Engineer: The target is a DUF4145 domain-containing protein: MGLGLEFFQFDTCAYPKDERIILYELPKIVEQSYAEAVKCEKAKAYIACTVMVGRALEAVCKDFVPETKTIHHGLKKMNENGFVSEEILEWANELKYLRNHGAHASNIEISDKDSKDALDFLQAILEILYHLRPRFNDIKNRHSK

The starting minibinder is: NKDELTKAFLEELKKEAAKAKNKDEFQAILDKIDEYFEENGDDGAIDDFLTFFFKAVAKKIMQ

Folding the sequences together gives this model.
Amino acid sequence: MGLGLEFFQFDTCAYPKDERIILYELPKIVEQSYAEAVKCEKAKAYIACTVMVGRALEAVCKDFVPETKTIHHGLKKMNENGFVSEEILEWANELKYLRNHGAHASNIEISDKDSKDALDFLQAILEILYHLRPRFNDIKNRHSK
Amino acid sequence: NKDELTKAFLEELKKEAAKAKNKDEFQAILDKIDEYFEENGDDGAIDDFLTFFFKAVAKKIMQ
Repeated sequence: MGLGLEFFQFDTCAYPKDERIILYELPKIVEQSYAEAVKCEKAKAYIACTVMVGRALEAVCKDFVPETKTIHHGLKKMNENGFVSEEILEWANELKYLRNHGAHASNIEISDKDSKDALDFLQAILEILYHLRPRFNDIKNRHSK
Repeated sequence: NKDELTKAFLEELKKEAAKAKNKDEFQAILDKIDEYFEENGDDGAIDDFLTFFFKAVAKKIMQ
């Protein structure tokens, strides 16, 4: 970046400087929910961020398991079908907002760390399911005999 | 023989996956697999690596 940023472009500086930017294709619903979650985190709206992460995860689950009833149900089915490893299920179970996302705020506080952890989990799931696994499958198919 | 060479290659890649620190390093491992099997064409061995690779990805992300 040898040129200085033009002042008219500061409100678009998220592209592609942001580590939260995704450079691979997502279903439109997933992409929209993820983008809203990122906006919420940047605005320090941590509860709203975790709500949007939940909506994105629900959309992901329905993409892979159309009969999904809850995020936990969907992730469990995805693990049974080989889409995610057991480690991913264990991580999901440790996230406060996933255990309480329908019940909201009963006896659990949502901190900035909780919000960051939720968004990191979502990014991980997206990377695995929509980038790494498709790439692995492409490699396998091109060398299959 | 080819099966022993492929097994050794994949065992080295498992070590790399366990040490990988970011998505670029995981992508580089996929590049090496792509290159190796383009020359050798062993699809049975690539499936065995799959489970290890995605466990390594999950573990790094959990950190």

Analyst: All structures and changes in binding discussed here are predicted, not measured.

Engineer: Does F37I improve the binder's affinity?

Analyst: No, predicted affinity drops. F37, in binder helix 2, rests against target H143, and isoleucine keeps that contact. Elsewhere, binder Q27 loses side-chain hydrogen bonds to target H131 and R135, and binder I46 leaves target K140. The smaller, branched side chain may seat the helix differently.

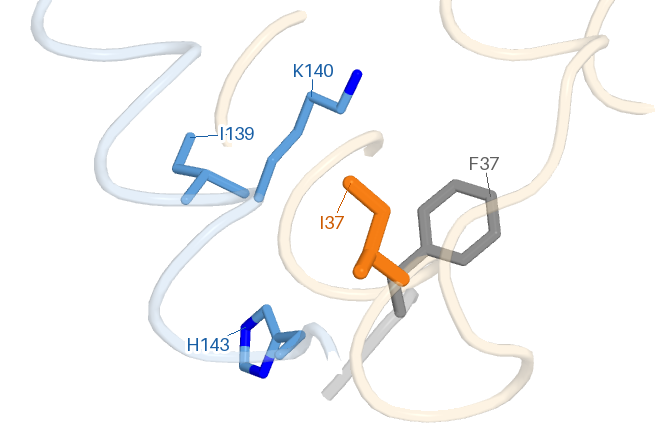
F37I beside target I139, K140 and H143, with the old side chain gray, the new one orange and target residues blue. Dashes in these pictures mark polar contacts in a single prediction; a bond that most other predictions lack is treated as absent in the text.

Engineer: Is K55F/K59M a gain-of-affinity pair?

Analyst: No, it sharply reduces predicted affinity. In binder helix 3, K55 forms a salt bridge with target E87, which K59 just grazes. The variant cannot be placed reliably. Removing two positive charges beside a glutamate is a plausible cause, though neither mutation is isolated.

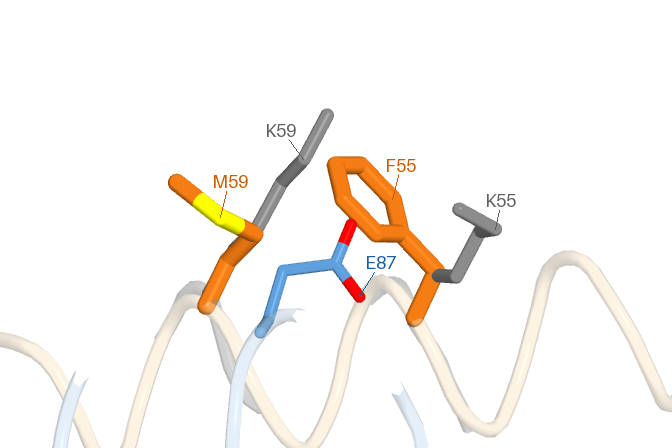
K55F/K59M overlaid on the parent pose near target E87.

Engineer: How does K55R/A58T compare with the parent sequence?

Analyst: It probably underperforms. Binder R55 keeps the salt bridge to target E87 and now leans on target S85, while T58 meets target I88 as alanine does. Threonine's branching is less comfortable in a helix, but the contacts don't explain the loss.

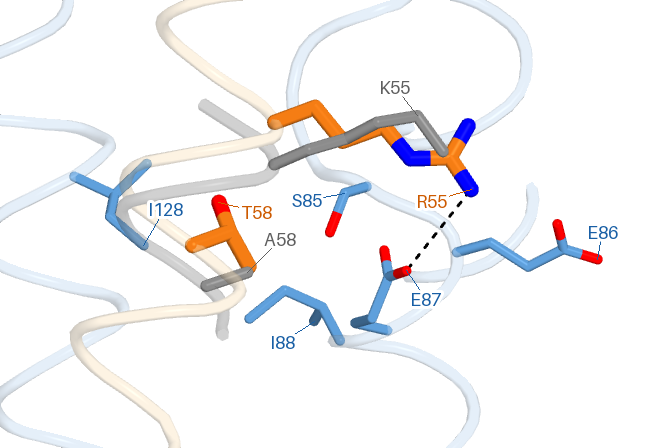
K55R/A58T with target S85, E87, I88 and I128.

Engineer: What does E38F do to the bound state?

Analyst: It is predicted to destabilise it. Both side chains lie against target H143 from binder helix 2, so the ring finds no new partner. Binder Q27 also loses a hydrogen bond to target R135, which may contribute.

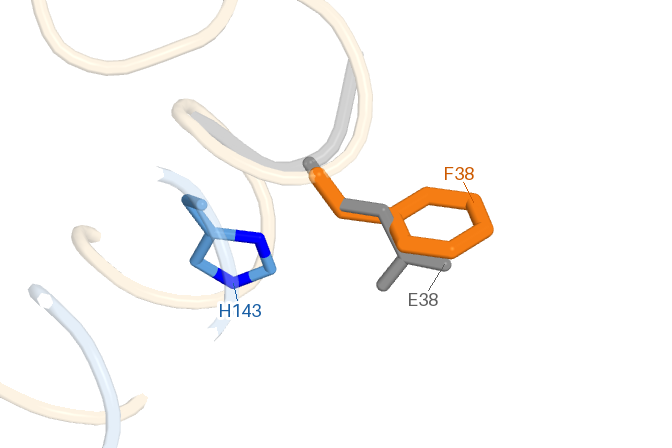
E38F beside target H143.

Engineer: Does E38R improve affinity?

Analyst: No, predicted affinity is about steady, so the parent sequence stays. Arginine also touches target H143, though binder Q27 loses its backbone hydrogen bond to target R135. Position 38 seems to accept either charge, preferring a flexible polar side chain to phenylalanine.

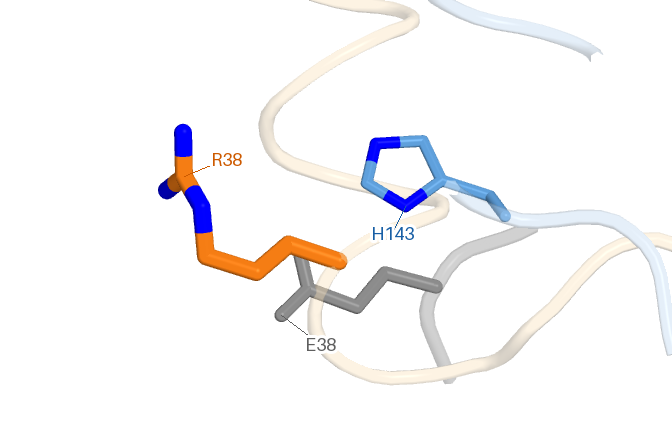
E38R beside target H143.

Engineer: Does F54Y/I61P gain affinity?

Analyst: No, it reduces modelled affinity. In binder helix 3, F54 nestles among target I128, L132, R133 and F136, whereas tyrosine keeps only I128 and R133. Proline at 61 retains target W91 but loses A124. Binder F53 picks up target L132, while binder K55 loses its salt bridge. A hydroxyl in a greasy patch and a proline in a helix could each be costly.

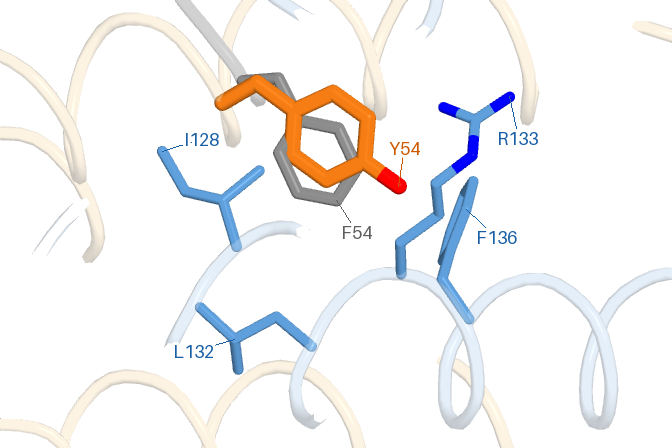
F54Y among target I128, L132, R133 and F136.

Engineer: Evaluate L30K against the parent sequence.

Analyst: It probably underperforms by a wide margin. L30, in binder helix 2, lies against target R135 and F136, and with lysine no dependable bound arrangement emerges. The likely problem is trading a hydrophobic contact for a positive charge beside an arginine.

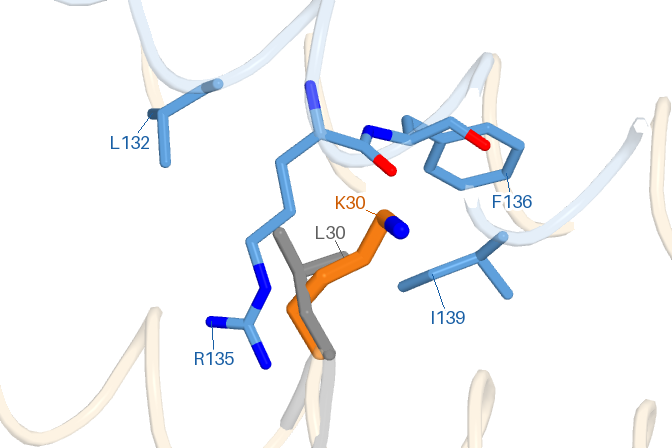
L30K overlaid on the parent pose near target L132, R135, F136 and I139.

Engineer: How would you characterise the impact of I61M on the bound state?

Analyst: The modelled bound state is greatly stabilised. Near the end of binder helix 3, isoleucine touches target W91 and A124. Methionine keeps both and also reaches target E127 and I128. Its longer, unbranched side chain presumably fits this largely hydrophobic surface more fully. The I61M variant becomes the parent sequence.

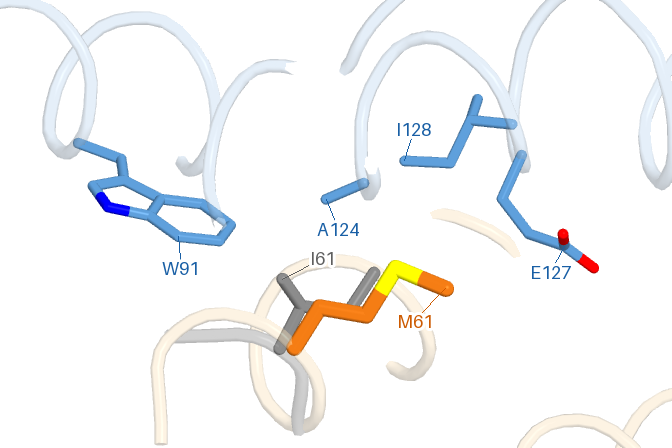
I61M among target W91, A124, E127 and I128.

Engineer: Does affinity improve with D47Y?

Analyst: No, predicted affinity drops steeply. D47, in a binder loop, forms a salt bridge with target K140, and the tyrosine variant has no reliable placement. The missing charge or the added bulk could be responsible.

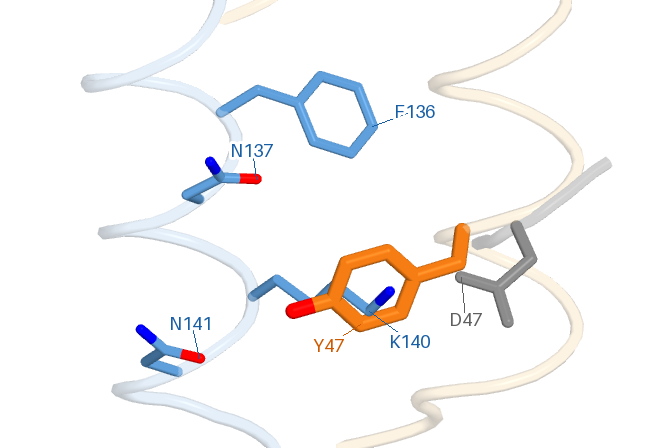
D47Y overlaid on the parent pose near target F136, N137, K140 and N141.

Engineer: Is D34K/D42F a gain-of-affinity pair?

Analyst: No, it greatly reduces expected affinity. D34, in binder helix 2, touches target I139, pairs with R142 and hydrogen-bonds to H143. Binder loop residue D42 only brushes target H143 and S144. How the variant would sit is uncertain. Charge reversal beside target R142 is a natural suspect, but this step cannot separate the mutations.

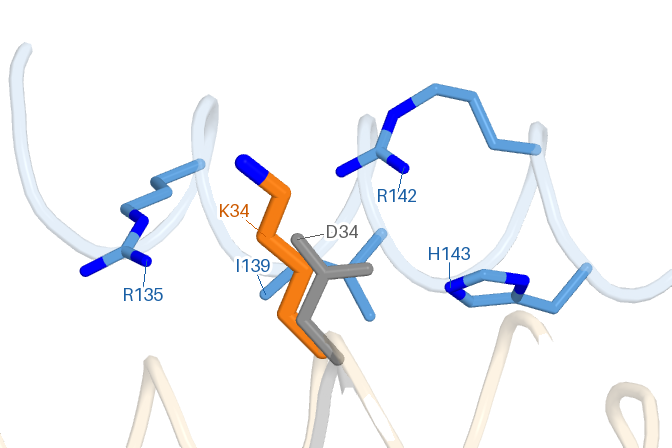
D34K overlaid on the parent pose near target R135, I139, R142 and H143.

Engineer: How does K21E/M62R fare against the parent sequence?

Analyst: It probably does far worse. Binder loop position 21 makes no lasting target contact either way. M62, in helix 3, rests on target E87 and W91, but in the variant the binder shifts, and R62 pairs with target D117 near the like charge of target K113. Binder Q27 loses hydrogen bonds to target H131 and R135, and binder L30 leaves target F136. Those losses may outweigh the new salt bridge.

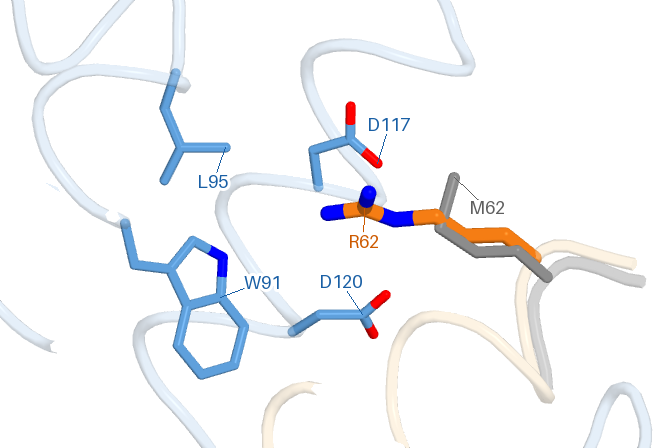
M62R near target W91, L95, D117 and D120, with the old binder overlaid on the new pose.

Engineer: What is the impact of Q27M/A58R on the bound state?

Analyst: It is strongly destabilised in the prediction. In binder helix 2, M27 lies against target H131, L132 and R135 without glutamine's hydrogen bonds. Binder A58 sits against target I88, whereas R58 finds no stable partner. The binder moves, its D34 gaining a salt bridge to target R135 while its F49 and K59 lose target F136 and E87, respectively. Arginine may be too large at 58, though either mutation could contribute.

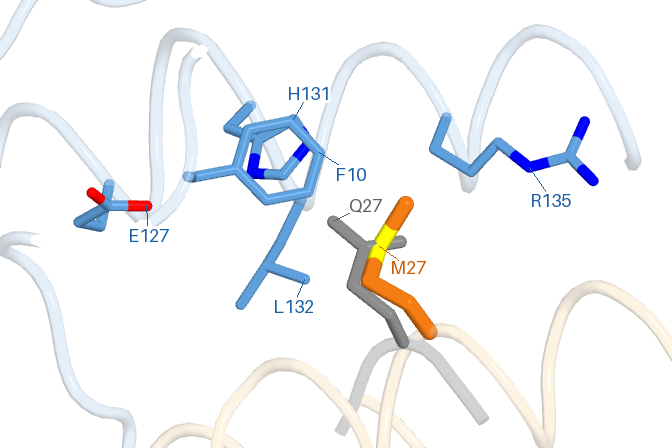
Q27M with target E127, H131, L132 and R135.

Engineer: Does D42E/M62A improve affinity?

Analyst: No, computed affinity falls sharply, and no convincing bound arrangement remains. D42E lengthens a side chain that scarcely reaches target H143 and S144, while M62A removes most of one that covers target E87 and W91. Lost packing is a reasonable guess, but the effects are not separated.

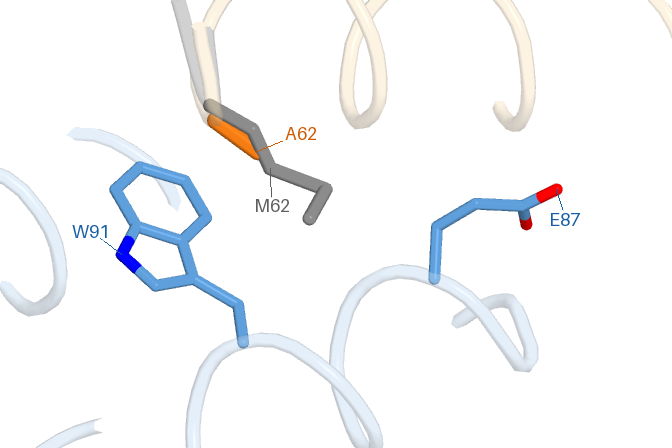
M62A overlaid on the parent pose near target E87 and W91.

Engineer: Does L50P/M62R gain affinity?

Analyst: Yes, predicted affinity improves, and both mutations join the parent sequence. Binder R62 keeps target W91 and trades packing against E87 for a salt bridge with E94. P50 touches target F136 as leucine does, and sits near the start of helix 3, where proline is more easily tolerated. Binder Q27 and D42 gain packing against target H131 and H143, respectively, although binder D47 loses its salt bridge. Since K21E/M62R fares so poorly, arginine's value appears to depend on its context.

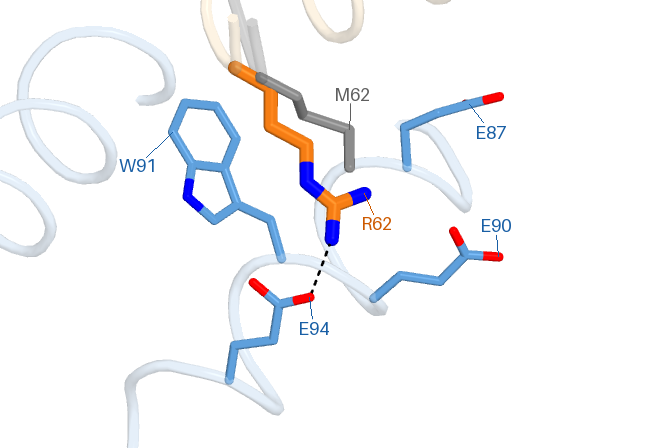
M62R with target E87, E90, W91 and E94.

Engineer: Evaluate K21E/P50M against that parent sequence.

Analyst: It probably matches it, and is not carried forward. Binder position 21 still has no regular partner, and M50 keeps target F136. Binder I33 and F53 also reach F136 and binder D47 regains its salt bridge, while binder Q27 loses packing on target H131. Proline therefore seems dispensable. This variant differs from the earlier K21E/M62R design only in having methionine rather than leucine at 50, so that position appears to matter in ways its own contact doesn't explain.

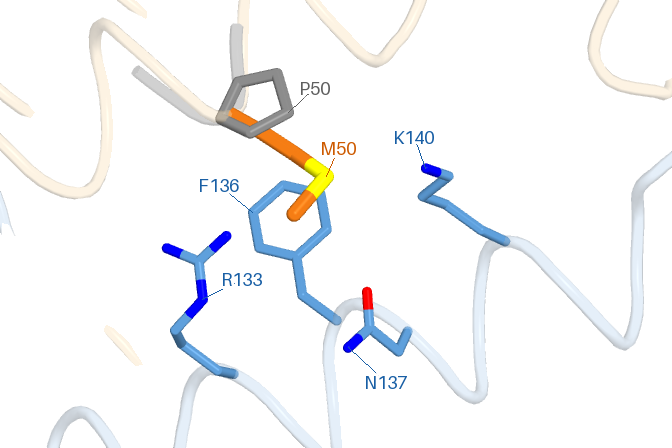
P50M with target R133, F136, N137 and K140.

Engineer: How does Q27S affect the bound state?

Analyst: Its predicted stability is essentially unaltered, so the parent sequence stays. Serine gives up target H131 and L132 but still hydrogen-bonds to R135. Target E87 gains contact with binder A58 and R62, including a salt bridge to R62, and loses packing with binder K55. A small polar residue may suffice at 27, or the gains elsewhere may compensate.

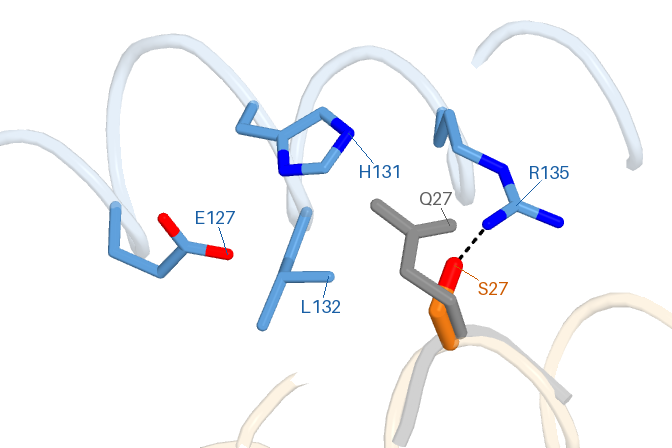
Q27S with target E127, H131, L132 and R135.

Engineer: Does L30I/F54L improve affinity?

Analyst: No, predicted affinity drops heavily. In the parent sequence, L30 meets target R135 and F136, and F54 meets target I128, L132 and R133. The variant cannot be positioned with confidence. Both replacements are hydrophobic, which suggests that shape matters at one or both sites.

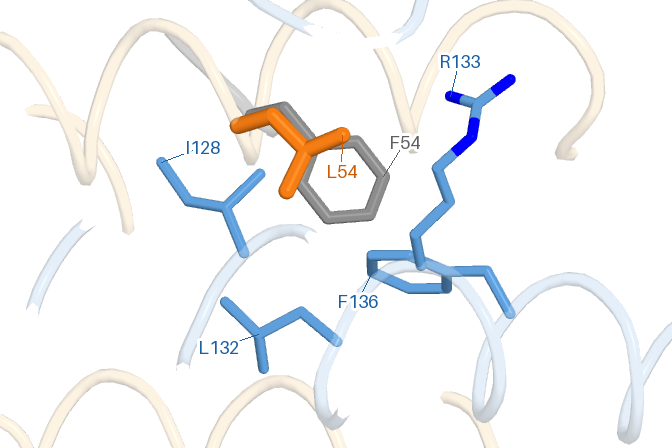
F54L overlaid on the parent pose near target I128, L132, R133 and F136.

Engineer: Which design is best overall?

Analyst: The one carrying L50P/I61M/M62R. It has a confidently modelled interface and is predicted to bind far better than the start.

Its sequence is: NKDELTKAFLEELKKEAAKAKNKDEFQAILDKIDEYFEENGDDGAIDDFPTFFFKAVAKKMRQ

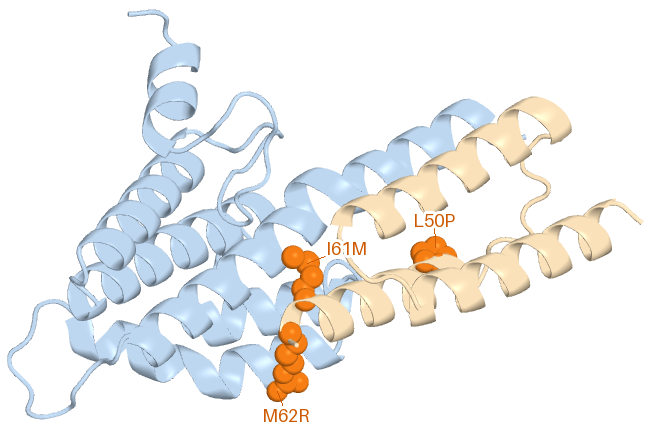
The final complex, with the target pale blue, the binder pale orange and the side chains changed by L50P/I61M/M62R as orange spheres.

Engineer: What does this target want from a binder?

Analyst: The predictions favor a hydrophobic centre with matched polar contacts around it. Binder L30, F49 and P50 cover target F136, while binder F54 and V57 cover target I128 and L132. Alanine suits position 58, against target I88. The clearest single gain is a long, flexible methionine at 61, reaching target W91, A124 and E127.

Around that centre, they favor acidic binder D31 and D34 opposite target R135 and R142, a hydrogen-bonding residue at 27, and aspartate over tyrosine at 47. Target H143 is best served by phenylalanine at 37 and a flexible polar residue at 38. Near target E87 and E94, the preferred design has basic K55, K59 and R62, with the arginine faring well alongside proline or methionine at 50.

The predictions disfavor lysine at 30, isoleucine at 37, and the aromatic replacements at 38 and 47. Paired mutations also caution, less specifically, against reversing the charge at 34, removing both lysines at 55 and 59, reshaping 30 and 54, enlarging 58, putting proline at 61 or trimming 62 to alanine.